# Nanobody recognition of a DPH-type MB domain-containing protein

The target was a DPH-type MB domain-containing protein: MAVLEVECPICGEVLELTDADRADLQLGDVIICDSCNAEMEVTRNEGEDFDLELLGILTVCPNCSEEFDVTEEMISESSIVQCPHCTAHIELEFEDA

The starting nanobody, numbered sequentially along its chain: QVQLQESGGGLVQAGGSLRLSCAASGTSDDIKRMGWYRQAPGKERELVASIMSEYGTRYADSVKGRFTISRDNAKNTVYLQMNSLKPEDTAVYYCAVLLRSEDHHEYYRNYWGQGTQVTVSS

All structures and binding outcomes described here were computer predictions, not measurements.

## CDR3 and the neighbouring CDR2

R58V+Y107S+N110F likely made the nanobody a far looser binder than the starting design, the initial template. In that template, R58 formed a salt bridge with target E41, Y107 lay against target L25 and I31, and N110 hydrogen-bonded to target L27 and D29. The variant could not be placed reliably, leaving the three substitutions' effects unresolved.

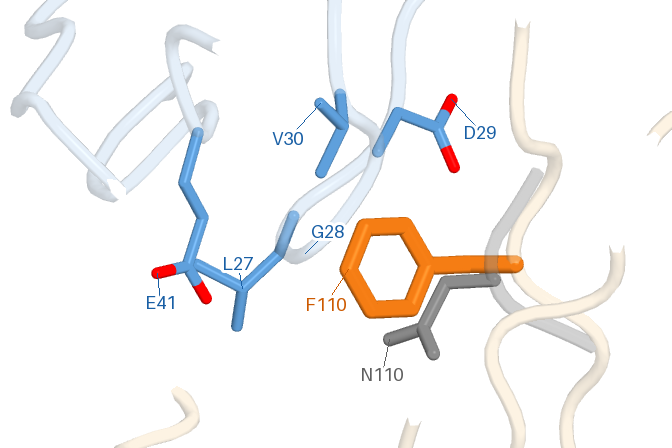
N110F overlaid on the template's pose near target L27, G28, D29 and V30, with the old side chain gray, the new one orange and target residues blue. The close-ups each come from a single predicted structure, whose polar contacts are dashed; some don't hold up in repeat predictions, and the text doesn't count them.

Predicted binding after R58Y+L98P was worse than the template's, and no dependable pose emerged. Besides removing the bridge to target E41, this design replaced a leucine that rested on target V30. Proline lacks a backbone NH and may have distorted the base of CDR3.

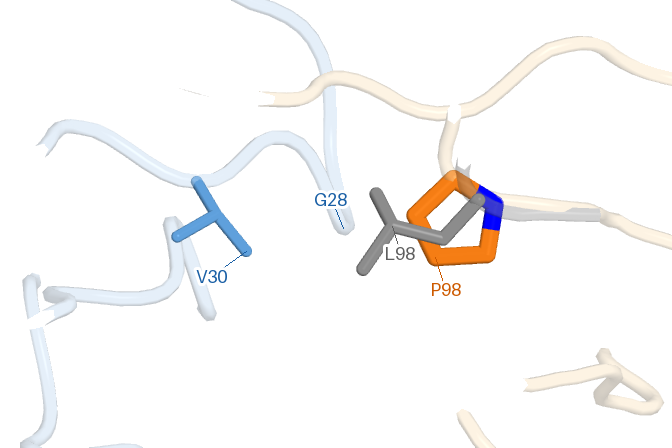
L98P overlaid on the template's pose beside target G28 and V30.

The modelled interaction of S53R+E106S gained strength, and this design became the template. S53 had no persistent partner, whereas R53 grazed target E67 and H85. E106 had brushed target I32, and S106 lightly touched target L25 and D29–I31. With contacts so faint, a plausible explanation was electrostatic: both substitutions made the binder more positive opposite an acidic target.

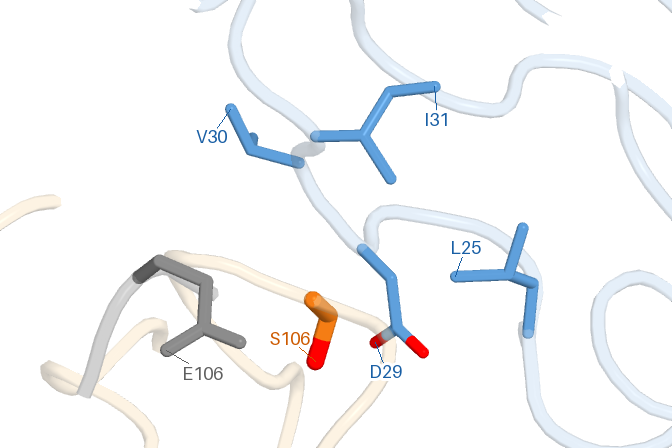
E106S near target L25, D29, V30 and I31, with the old binder overlaid on the new pose.

The R100L+H105N variant was expected to bind less tightly than the template. R100 had paired with target E67 and H105 had hydrogen-bonded to target D24, but neither replacement found a lasting partner. New CDR2 contacts with target P84 and H85 apparently did not compensate for releasing these carboxylates.

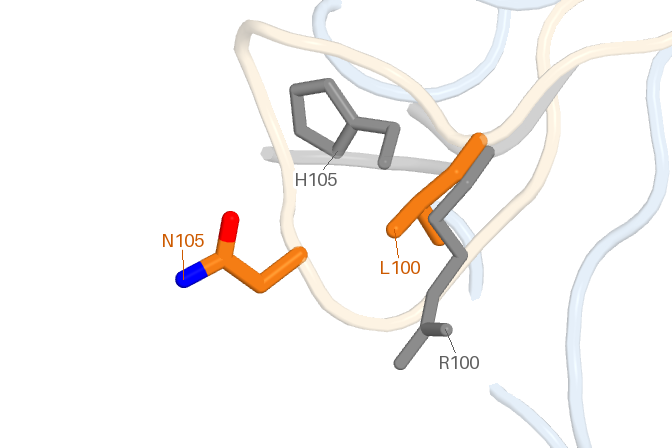
H105N and R100L, with the old binder overlaid on the new pose and no target residue near enough to draw.

M52R+Y55S+H105V likely loosened binding relative to the template. R52 turned methionine's faint contact with target D69 into a salt bridge. However, S55 lost the tyrosine's packing against target D69, T71 and M74, and V105 lost the hydrogen bond to target D24. The added charge pair seemingly could not cover those losses.

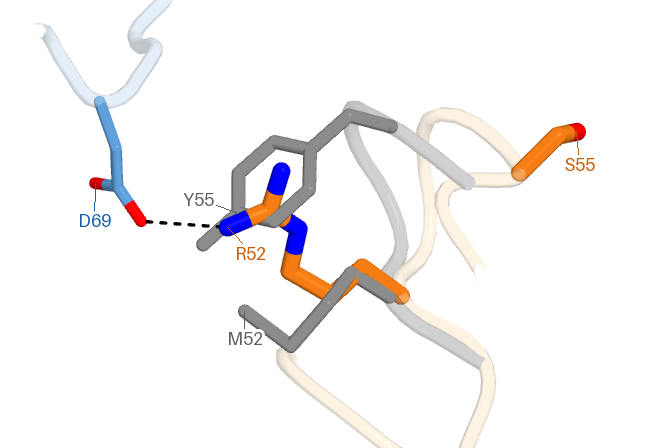
Y55S and M52R with target D69, the old binder overlaid on the new pose.

## Aromatic residues and the target's V30–I32 strand

Computed binding after Y55W+Y108W was on par with the template's, but the pose differed. W55 lay against target V60 and S65, away from the tyrosine's partners. W108 shifted the backbone hydrogen bond at that position from target V30 to I32 and also bonded to target D34. The larger rings appeared to favor another arrangement without benefit, and the template was retained.

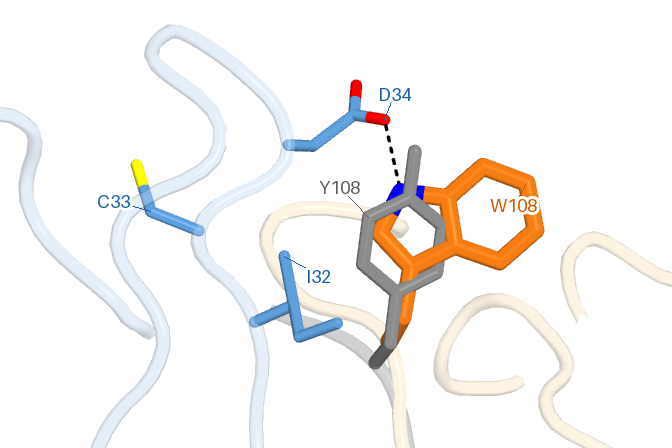
Y108W beside target I32, C33 and D34, with the old binder overlaid on the new pose.

The predicted interaction of S106G+Y107R+Y108T lost a great deal of strength against the template. G106 gained a backbone hydrogen bond to target I32, R107 formed a salt bridge with target D21, and T108 kept the backbone bond to target V30. Gone were Y107's backbone bond and the packing of the two rings against target V30, I32 and L58. Polar contacts were probably a poor exchange for covering this hydrophobic patch, and glycine may also have made the loop harder to order.

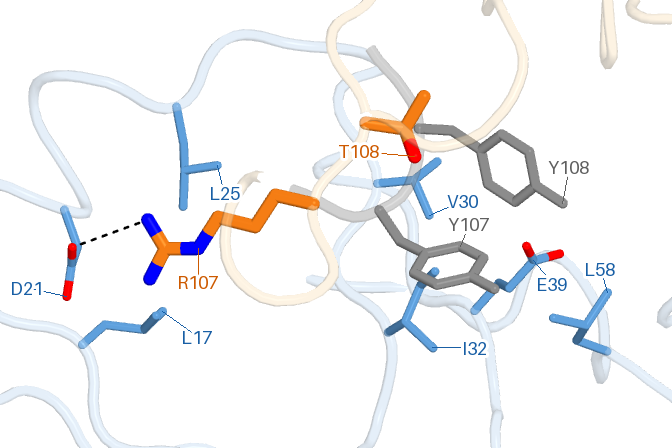
Y107R and Y108T among target D21, L25, V30, I32 and L58.

The E54Y+R58Y+Y108F variant was predicted to bind more tightly and became the template. E54 had only rested against target P84, while Y54 also covered target F68 and E66 and hydrogen-bonded to the latter. Binder R53 now paired with E66 too, plausibly helped by the departure of a repelling carboxylate. F108 kept its backbone bond to target V30 and extended its packing to target I32 and L58. Together these gains apparently outweighed Y58's loss of the bridge to target E41.

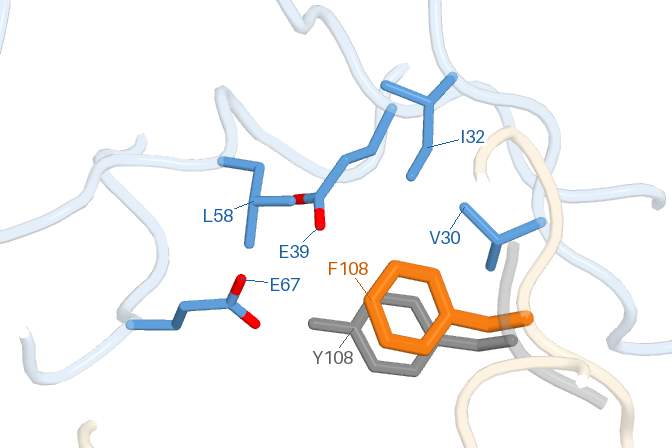
Y108F near target V30, I32 and L58.

## Position 109 and the target's D24 and D29

R100N+Y107V+R109Y likely made the binder far looser than the template. R109 had bridged target D24 and D29 and bonded to the D24 backbone, but Y109 merely skimmed both. N100 likewise gave up the bridge to target E67, and V107 scarcely reached the ring's former partner, target L25. Binder R53 and Y54 also let go of target E66. The neutral replacements seemed ill suited to these acidic sites.

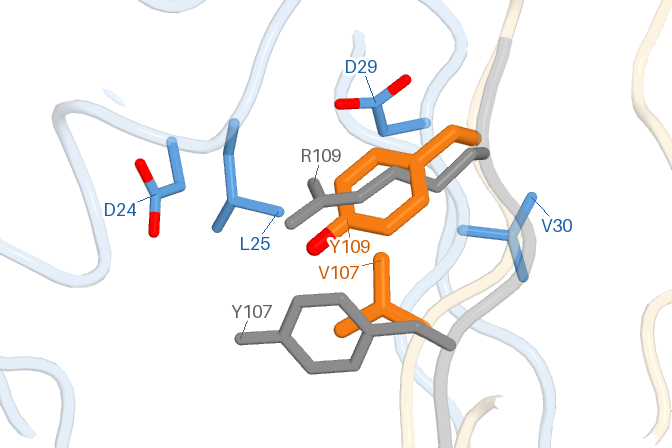
Y107V and R109Y near target D24, L25, D29 and V30.

Modelled binding after F108Y+R109K was worse than the template's. K109 preserved the arginine's interactions with target D24 and D29. Y108 still bonded to the target V30 backbone but no longer reached target L58, and binder W112 lost contact with target L27. The decline may have reflected this poorer hydrophobic packing.

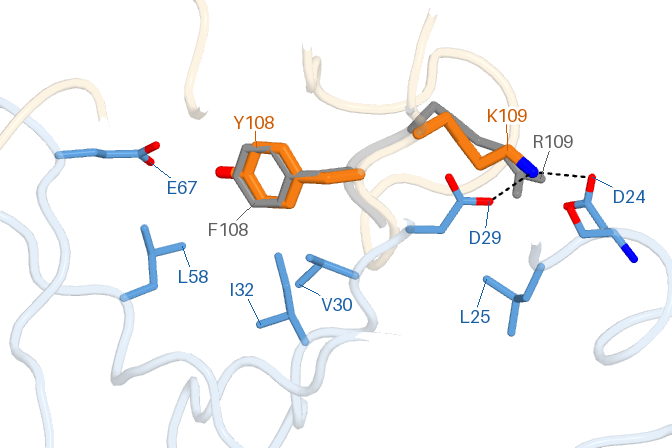
F108Y and R109K with target D24, D29, V30, I32 and L58.

The computed interaction of Y58R+R109K kept the strength of the template, which stayed in place. R58 restored the bridge to target E41, and K109 again held target D24 and D29. This suggested that lysine was tolerated and that F108Y had caused the previous decline, although R58 could have masked a cost of K109. Binder F108 also lost target L58 here, so that contact alone did not explain the difference.

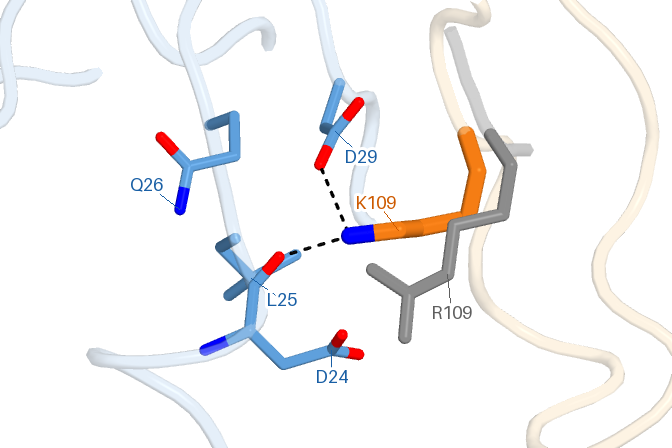
R109K near target D24, L25, Q26 and D29.

The Y107I+R109L variant was expected to bind far less tightly than the template. I107 retained the tyrosine's contact with target L25, but L109 could only lean against target D29, without salt bridges or the hydrogen bond. Framework contacts with target L27, R44 and E46 also lapsed. Set beside the lysine variants, this pointed to a need for positive charge at 109.

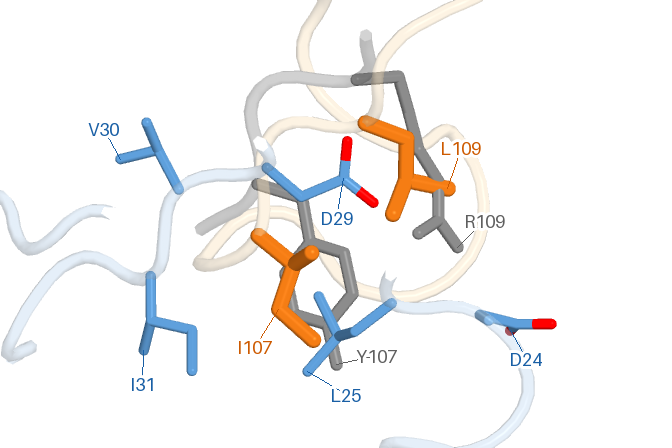
Y107I and R109L beside target D24, L25 and D29.

## CDR2 at the target's E66 and P84, and the CDR3 loop

Y54E+L98Y+R100P likely produced a much looser binder than the template, in a different pose. Y98 added target I32 to the leucine's contact with V30. However, E54 made none of the tyrosine's contacts with target E66, F68 and P84, and P100 abandoned target E67. Adding an acid while removing a base probably worked against this negatively charged surface.

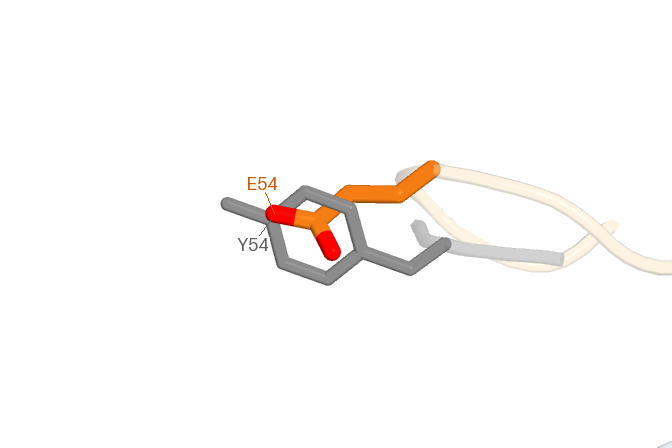
Y54E, with the old binder overlaid on the new pose and no target residue within drawing range.

Predicted binding after Y54K+F108K was far worse than the template's, and the model settled on no credible complex. Both lysines replaced rings, one covering target F68 and P84, the other target V30, I32 and L58. Positive charge appeared to be no replacement for nonpolar packing, even on an acidic target.

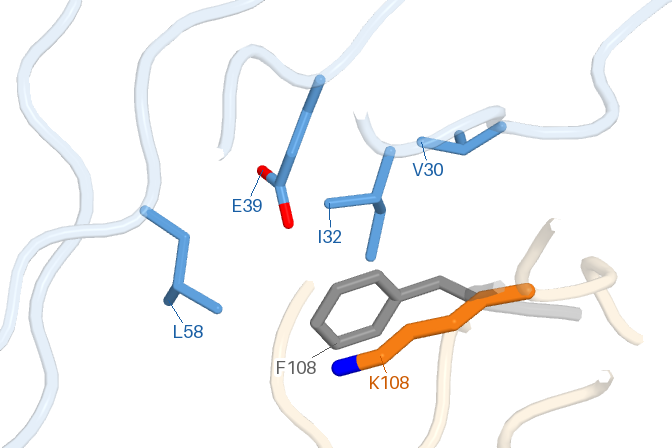
F108K near target V30, I32 and L58.

The modelled interaction of R33G+Y54M+F108M weakened greatly against the template, again without a trustworthy pose. R33 had bridged target E41 and hydrogen-bonded to the target G28 backbone, neither of which a glycine could reproduce. The methionines were hydrophobic but lacked the rigid, flat faces of the rings. Any of the three substitutions could have contributed.

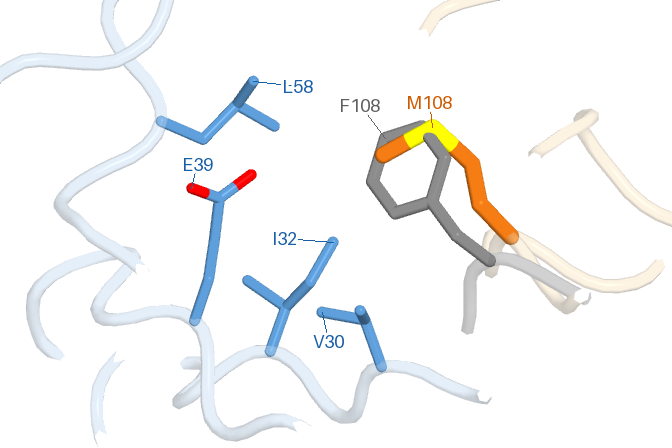
F108M overlaid on the template's pose near target V30, I32 and L58.

The Y55N+S106P variant was predicted to bind more tightly and became the template. P106 exchanged serine's hydrogen bonds with target I32 and D34 for packing against target L25 and D29. Binder Y107 took over contact with target L58 as F108 withdrew from it and from I32. N55 gave up the tyrosine's contacts with target F68, M74, Q82 and P84. The contacts alone did not explain the gain, though proline may have stiffened CDR3 in a suitable shape.

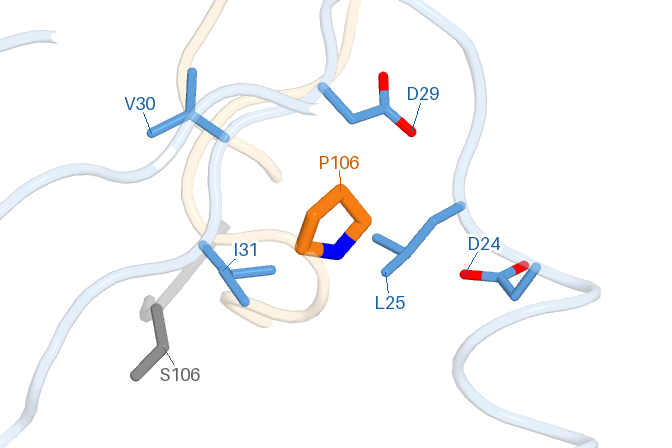
S106P near target L25 and D29, with the old binder overlaid on the new pose.

K32L+R53S+F108Y likely left the binder far looser than the template, and its placement was uncertain. Binder K32 had bridged target E39 and D69, and R53 had paired with target E66. Losing both charges plausibly mattered, while the hydroxyl added at 108, beside target V30, may have contributed.

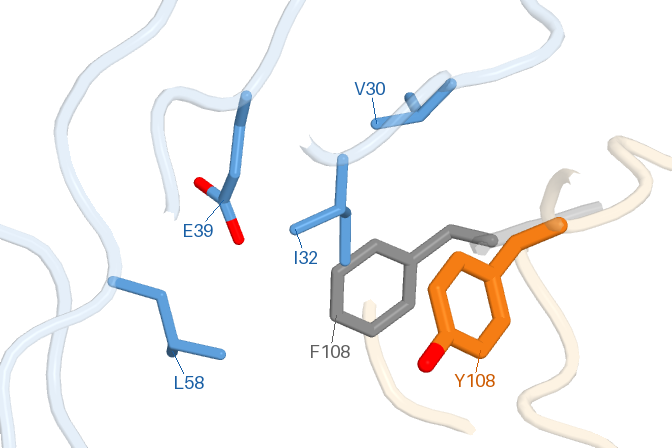
F108Y near target V30, I32, E39 and L58.

Computed binding after Y54G+N110R was far worse than the template's, with no well-defined complex. Glycine removed the ring spanning target E66, F68, P84 and H85. Arginine replaced a compact asparagine that fitted against target G28 and hydrogen-bonded to target L27 and D29, and it may have been too bulky there.

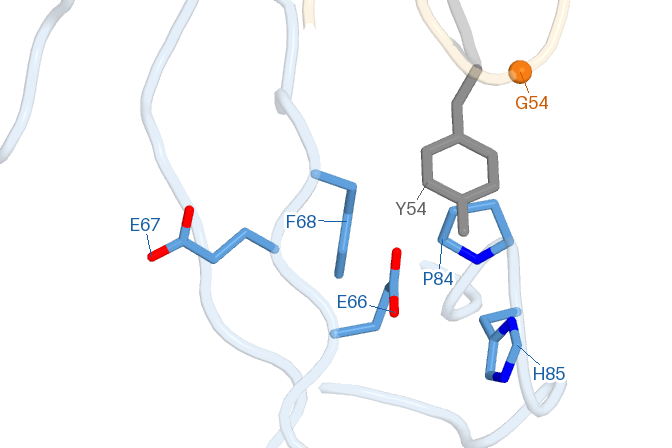
Y54G overlaid on the template's pose near target E66, F68, P84 and H85.

## The interface as a whole

The best design carried S53R+E54Y+Y55N+R58Y+E106P+Y108F relative to the start. It was predicted to bind far better than the starting nanobody, through a confidently modelled interface.

Its sequence was: QVQLQESGGGLVQAGGSLRLSCAASGTSDDIKRMGWYRQAPGKERELVASIMRYNGTYYADSVKGRFTISRDNAKNTVYLQMNSLKPEDTAVYYCAVLLRSEDHHPYFRNYWGQGTQVTVSS

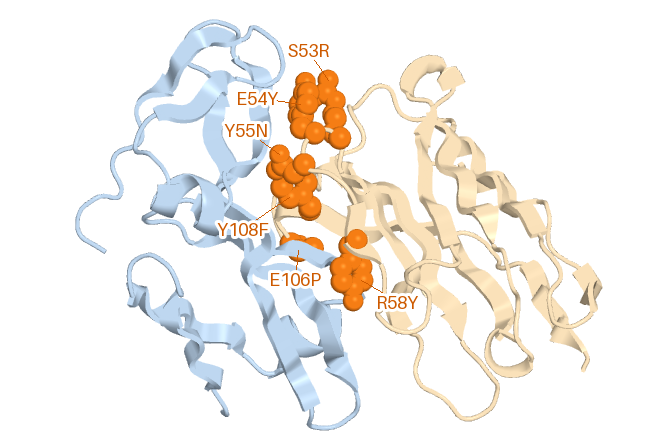
The final complex, with the target pale blue, the binder pale orange and side chains differing from the start as orange spheres.

The predictions favored positive side chains facing the target's carboxylates: binder K32 at E39 and D69, R33 at E41, R53 at E66, R100 at E67, and arginine or possibly lysine at 109 for D24 and D29. The bridge from position 58 appeared dispensable.

They also favored aromatic rings on nonpolar patches: binder Y54 over target F68 and P84, and Y107 and F108 over target V30, I32 and L58, with backbone hydrogen bonds to V30. Binder L98 and P106 added packing, H105 and N110 supplied hydrogen bonds, and framework Y37, R45 and W112 surrounded target L27.

Since substitutions were always combined, these preferences remained inferences. The predictions argued against acids at binder positions 54 and 106, neutral residues at 100 and 109, bulky ones at 110, and trading the rings at 54, 107 or 108 for small, flexible or charged side chains.